# Design review of a minibinder against YjbR

The target is the YjbR protein from Micrococcales.

Target sequence: MATLDDVLDLGSSLERSYTAVVRGRLKFRVKQIVYVAFSLDETEMGFGFPKEEREAMVGARPSAFHLPRESDLRFHWIESDLAALDPTEARELVVDAWRMVVPQKVWRAYDLTHPDGPGPPPVSAG

Starting binder sequence: EYDEDKLLNEFWDKMLKDSPEAVKFMKENGLGFYGDADSVFEFLKEKFPKEYEKFLKEFLKKQ

The predicted pose of the binder on its target:
Amino acid sequence: MATLDDVLDLGSSLERSYTAVVRGRLKFRVKQIVYVAFSLDETEMGFGFPKEEREAMVGARPSAFHLPRESDLRFHWIESDLAALDPTEARELVVDAWRMVVPQKVWRAYDLTHPDGPGPPPVSAG
Amino acid sequence: EYDEDKLLNEFWDKMLKDSPEAVKFMKENGLGFYGDADSVFEFLKEKFPKEYEKFLKEFLKKQ
């Protein structure tokens, strides 16, 4: 069962990434692109995900993923219930969304130093 | 009270149709299909505030 705290470090540590609050919701951004957004109660994580693949993802795991609201359907975006995700899985989804919004040279550099992905969440703050 | 999804979608569509500057800005910043509706909307509102104010007035008249 994942929470915001399991992925929060990635929002500021991934190259070119920073956190911001937009309309009360915490977001992870690269330049002007939001690639992760949390619901107001922090139980849901929206993230960048190919439009062409999201219906298959929802069909495969409907307890964990759902289509976004109507205004978000035009974007490469999907929604998840954090409680239905494993924390390492949630971190992998964040990194995947980040890869979509940075140049190839940036995410290739990350992959060279993280061959097994972002790993489990840190056990202590900072 | 008004339908936020409708406002977001209609403002987005208007900016894509009527503002070459907004299209260019979105293209240069990768905002065409990346991001979420709230964030793109707030960013367009911030960058094009006069266009948003005019649009909002017209939108509210139709409610």

All structures and binding effects described here were predicted by computation, and none was measured in a laboratory.

## The central loop and the start of helix 3

Trial 1 made D36Y in the binder's central loop, where Asp36 formed a salt bridge with target Lys27 and rested against Trp77. The predicted effect was negative. The variant could not be placed reliably on the target, but losing the charge partner of Lys27 is a plausible cause.

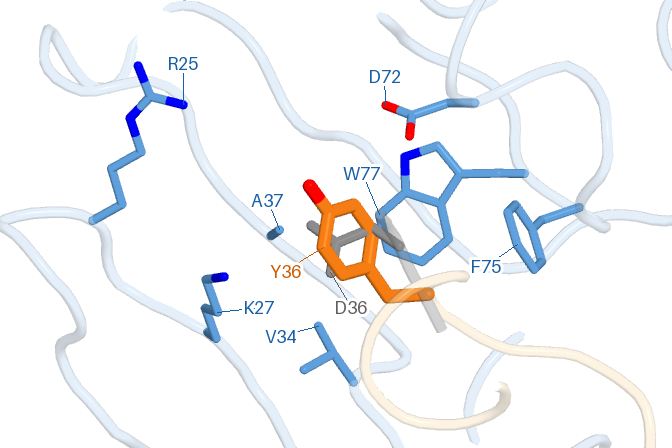
D36Y near target Lys27, Asp72 and Trp77, with the old side chain in gray, the new one in orange and target residues in blue. The close-ups each come from a single predicted structure, whose polar contacts are dashed; the text counts only contacts that most of the models share.

Trial 2 combined F33D/D38E. Loop residue Phe33 lay against target His76 and shared a backbone hydrogen bond with it, while Asp38 in helix 3 paired with target Arg23, Arg25 and Arg69. Predicted affinity increased greatly, and the variant became the baseline. Asp33 kept the backbone bond, and Glu38 exchanged Arg69 for target Lys27. The longer acid may fit this basic cluster better, although neither mutation was tested alone.

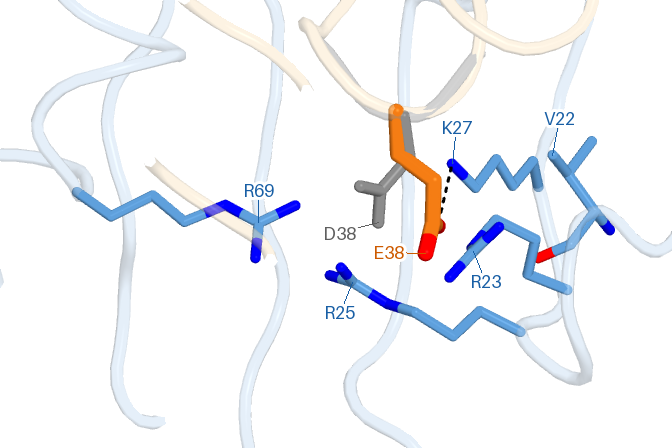
D38E among target Arg23, Arg25, Lys27 and Arg69.

Trial 3, D33M/E38M, put methionine at the same positions, which held the backbone bond and the salt bridges. It came out far behind the baseline in the prediction, with no dependable bound structure. Removing negative charge beside the basic cluster probably contributed.

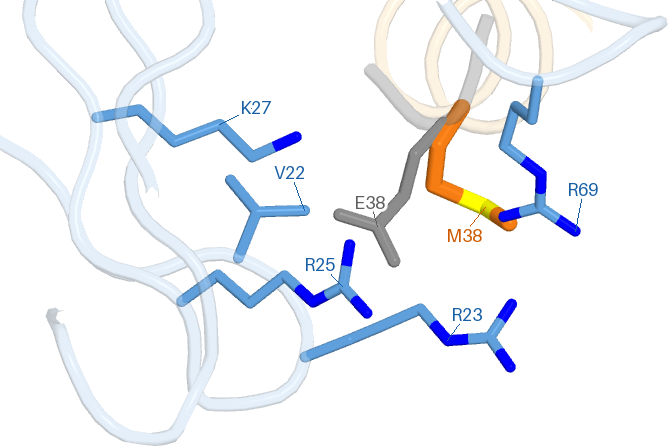
E38M beside target Arg23, Arg25 and Lys27.

Trial 4 tested D33L, at the residue bonded through its backbone to target His76. Predicted affinity was essentially unchanged, and Asp33 stayed. Leucine preserved the bond, which suggests that this contact depends little on the side chain.

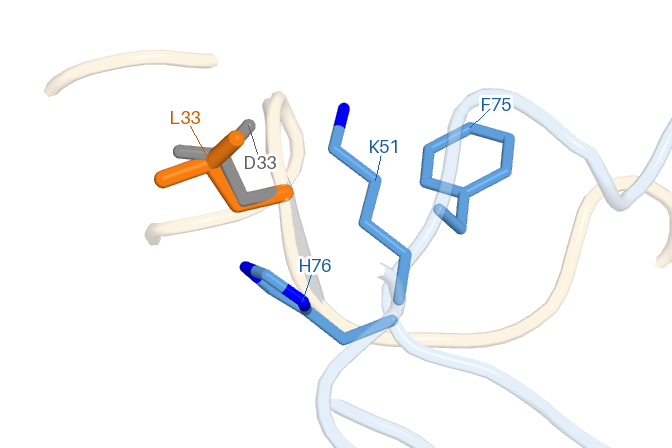
D33L near target Lys51, Phe75 and His76.

## Around target Arg74 and Phe75

Trial 5 made W12I in helix 1, where Trp12 lay against target Arg74 and Phe75. The mutation was predicted to boost binding greatly and was carried forward. Ile12 touched the same residues, while binder Asp33 gained a salt bridge to target Lys51 and some packing elsewhere was lost. The smaller side chain may let the binder settle differently, though the contacts do not fully explain so large a gain.

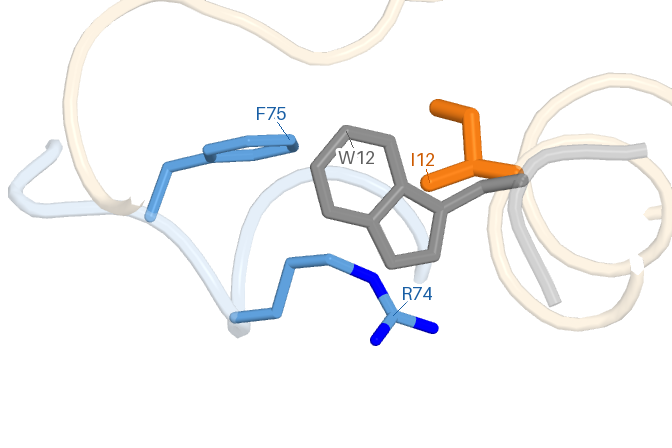
W12I against target Arg74 and Phe75.

Trial 6 introduced G32E at a loop glycine that only grazed target Phe75. It came out level with the baseline in the prediction and was not kept. Glu32 remained just as peripheral, apparently finding no partner for its charge.

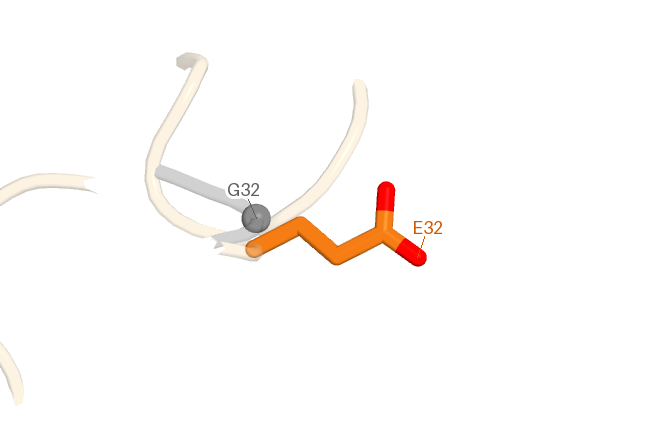
G32E, with no target residue close enough to be drawn.

## The basic patch and neighboring contacts

Trial 7, E42R, reversed the charge of a helix 3 residue that touched target Val22 and formed a salt bridge with Arg23. Predicted affinity decreased sharply. Arg42 retained only the Val22 contact, and binder Glu38 no longer lay against Arg23. A positive side chain is probably poorly suited to this arginine-rich surface.

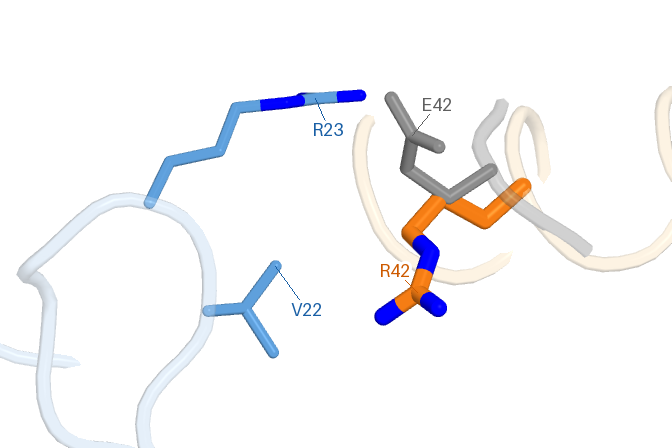
E42R beside target Val22 and Arg23.

Trial 8 combined D5L/L16E/F43E. Asp5 paired with target Arg69 and hydrogen-bonded to Glu70 and Ser71, Leu16 brushed target Arg74, and Phe43 rested on target Gln32. The predicted effect was strongly negative, and no reliable binding arrangement emerged. Leucine cannot reproduce the polar contacts of aspartate, but the other mutations may share the responsibility.

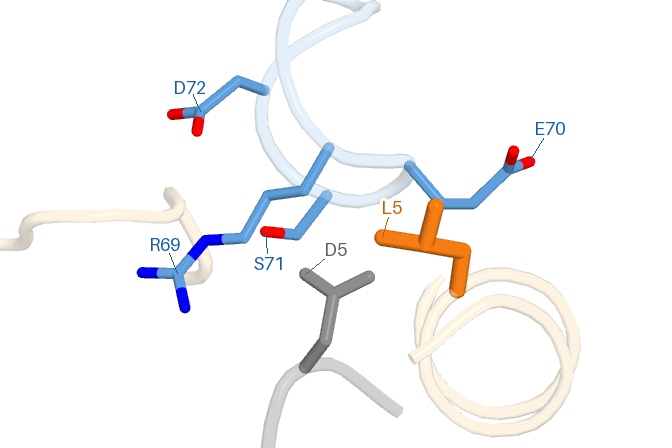
D5L near target Arg69, Glu70 and Ser71, with the variant laid onto the earlier design's pose.

Trial 9 made E4P/G35L. Glu4 formed a salt bridge with target Arg23, while Gly35 lightly touched target Ile33, Val34 and the stretch from Phe75 to Trp77. The variant was predicted to bind much more weakly, and its position on the target was uncertain. Proline removes a charge and may disturb helix 1, while leucine may not fit the space around the glycine.

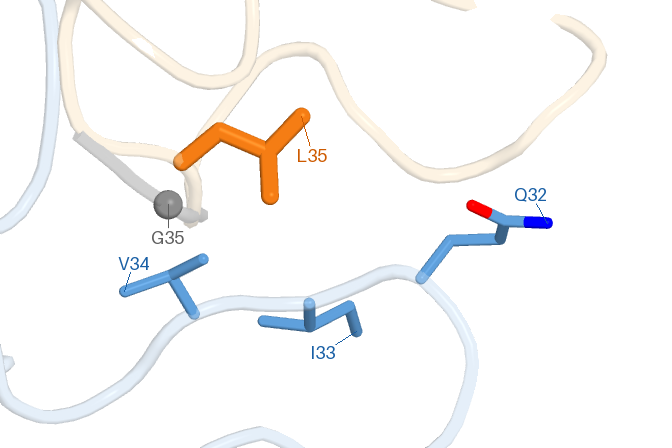
G35L near target Gln32, Ile33 and Val34.

## Packing along the helices and loop

Trial 10 tested L16I, where Leu16 made only glancing contact with target Arg74. The predicted effect was neutral, so the baseline stood. Ile16 sat more closely against Arg74, but binder Ile12 lost contact with target Phe75, so small packing changes may have cancelled out.

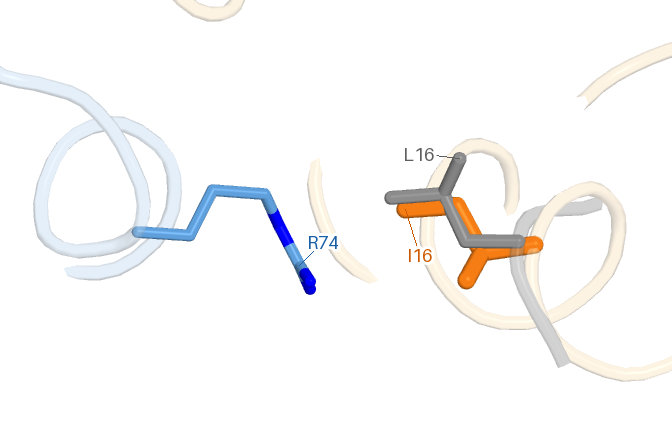
L16I beside target Arg74.

Trial 11 combined D5R/Y34N/V40W. Asp5 engaged target Arg69, Glu70 and Ser71, Tyr34 lay on target His76 and Met100, and Val40 touched target Phe75. Together the mutations were predicted to diminish binding severely. Arg5 sat near the like charges of target Arg25 and Arg69, Asn34 touched only target Val101, and Trp40 still met Phe75. Charge repulsion and lost aromatic packing are both plausible causes.

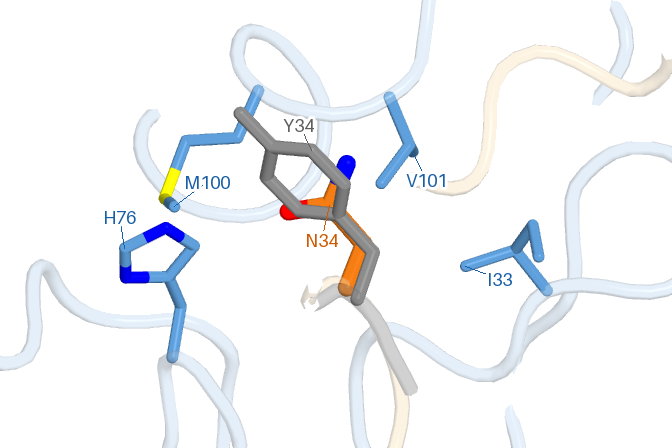
Y34N among target Ile33, His76, Met100 and Val101.

Trial 12, D5Q/F43Q, replaced the acid paired with target Arg69 and the ring resting on target Gln32. It came out behind in the prediction. Gln5 kept a hydrogen bond to target Ser71 but lost the salt bridge and the bonds to the target backbone, while Gln43 still touched Gln32. The thinner polar network may explain the loss, though the two effects cannot be separated.

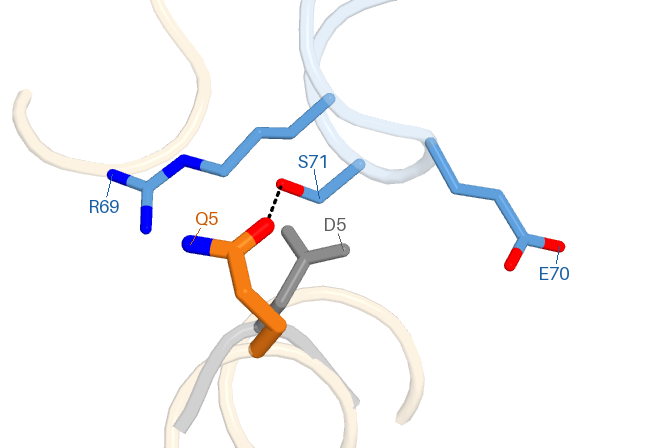
D5Q beside target Arg69, Glu70 and Ser71.

Trial 13 made L16I/G32E/F43I. Leu16 and Gly32 skimmed target Arg74 and Phe75, respectively, and Phe43 contacted target Gln32. Predicted affinity increased, and all three mutations entered the baseline. Ile43 kept the Gln32 contact, Ile16 and Glu32 stayed peripheral, and binder Tyr34 gained packing against target Ile33 and Val101. The salt bridge from binder Asp33 to target Lys51 disappeared. Because L16I and G32E had each been neutral alone, the gain probably came from F43I or from the combination.

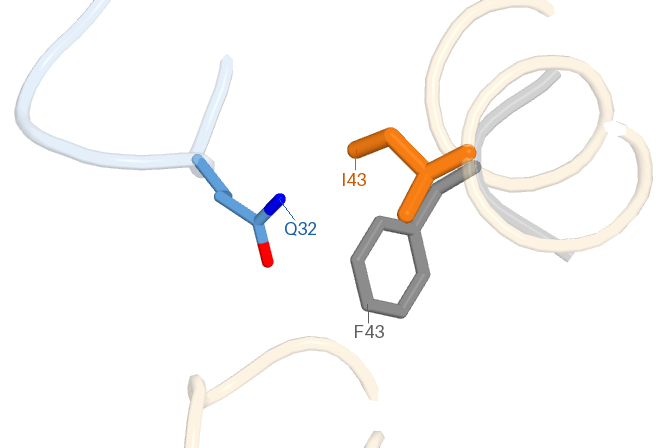
F43I against target Gln32.

## Polar contacts across the interface

Trial 14 paired D36L/E42Q, replacing the acids that formed salt bridges with target Lys27 and Arg23. The variant was predicted to bind far more weakly. Leu36 lay against target Val34 and Trp77, Gln42 hardly reached Arg23, and binder Glu4 also lost its bridge to that arginine. Hydrophobic contact apparently could not make up for the missing charge pairs, in line with trials 1 and 7.

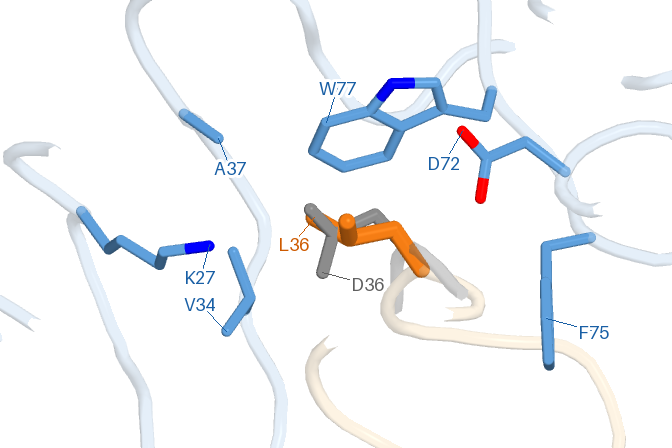
D36L near target Lys27, Val34 and Trp77.

Trial 15 made D33V at the loop residue sharing a backbone bond with target His76. Predicted affinity held steady, and aspartate was retained. Val33 kept the bond and added packing against His76, again suggesting a position that tolerates varied side chains.

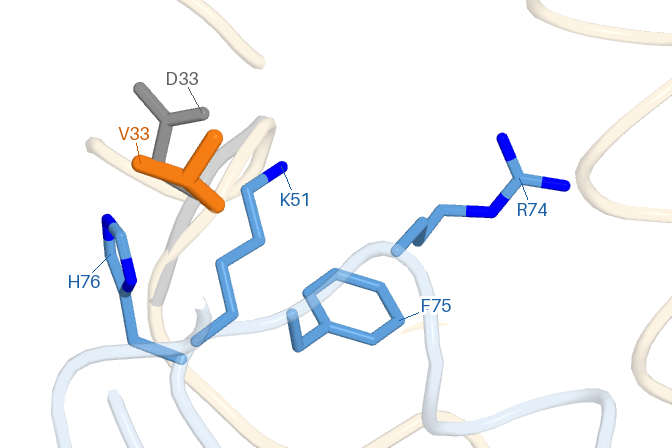
D33V near target Lys51, Arg74, Phe75 and His76.

Trial 16 changed helix 1 with L8E/N9Q/I12E. Leu8 lightly touched target Arg69 and Ser71, Asn9 contacted Ser71 and hydrogen-bonded to target Arg74, and Ile12 lay on Arg74 and Phe75. The predicted effect was strongly negative. Glu8 formed salt bridges with target Arg23 and Arg69, as did Glu12 with Arg74. However, Gln9 lacked the Arg74 bond, the packing at position 12 was gone, and binder Asp5 lost its hydrogen bonds to target Glu70 and Ser71. The new charge pairs may have come at the expense of the helix's close fit.

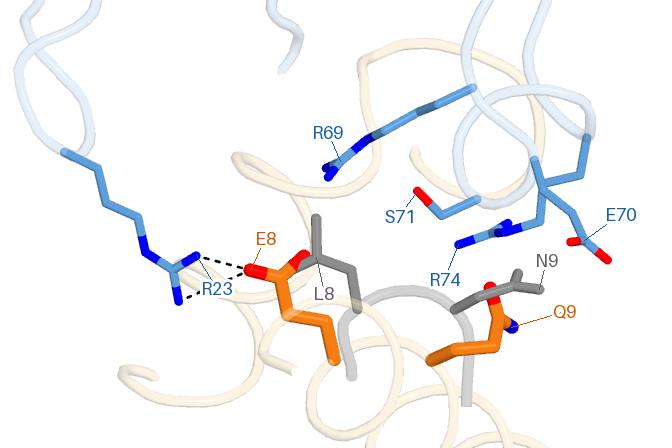
N9Q and L8E near target Arg23, Arg69, Ser71 and Arg74.

Trial 17, E38G, removed the side chain that paired with target Arg23, Arg25 and Lys27. Predicted affinity decreased. Gly38 made only faint contact with target Arg69 and Asp72, and binder Asp36 lost its own bridge to Lys27. The missing charge is a likely cause, and glycine may also loosen helix 3.

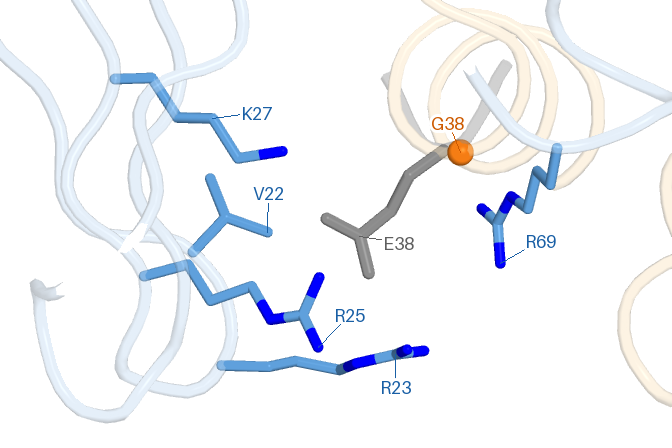
E38G beside target Arg23, Arg25, Lys27 and Arg69.

Trial 18 combined E1Q/L8Q/K54E. Glu1 and Lys54 had no consistent contact with the target, and Leu8 just reached target Arg69 and Ser71. The prediction showed no clear change, and the mutations were not kept. Gln8 hydrogen-bonded to Arg69, perhaps offset by binder Ile12 losing contact with target Phe75, while the other two positions remained uninvolved.

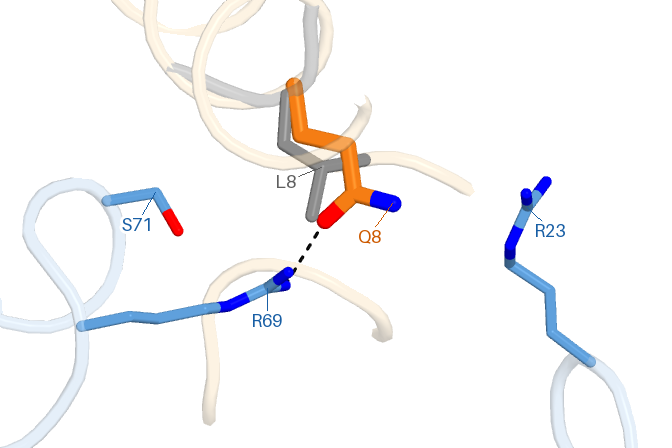
L8Q near target Arg23, Arg69 and Ser71.

## The interface as a whole

The best design was the variant from trial 13, which differed from the start by W12I/L16I/G32E/F33D/D38E/F43I. It was predicted to bind far more tightly than the starting binder, and its interface was modelled with confidence.

Final binder sequence: EYDEDKLLNEFIDKMIKDSPEAVKFMKENGLEDYGDAESVFEILKEKFPKEYEKFLKEFLKKQ

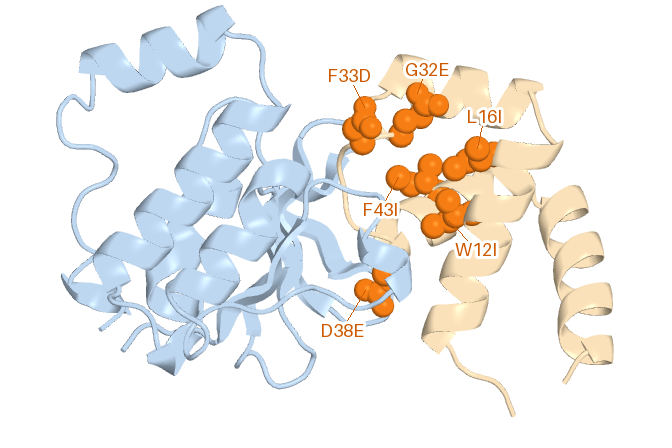
The final complex, with the target in pale blue, the binder in pale orange and the side chains that differ from the start as orange spheres.

The predictions favor a binder that presents well-placed acids to the target's basic patch. These are Asp5 for target Arg69, Asp36 for target Lys27, Glu38 for target Arg23, Arg25 and Lys27, and Glu42 for target Arg23. They also favor preserving the hydrogen bonds from binder Asp5 and Asn9 to target Glu70, Ser71 and Arg74. Binder Glu4 and Asp13 added salt bridges, though their individual value was not tested.

For packing, the predictions favor isoleucine over tryptophan at binder position 12, against target Arg74 and Phe75. With less certainty, they support Ile43 against target Gln32, Val40 against target Phe75, and an aromatic Tyr34 across target Ile33, His76, Met100 and Val101. Binder position 33 held target His76 through its backbone and accepted aspartate, leucine or valine about equally.

The predictions argue against neutralizing or reversing the central acids, and against adding salt bridges at the cost of existing packing and hydrogen bonds. Proline at binder position 4 and a bulky residue at position 35 also warrant caution, although they were only tried together.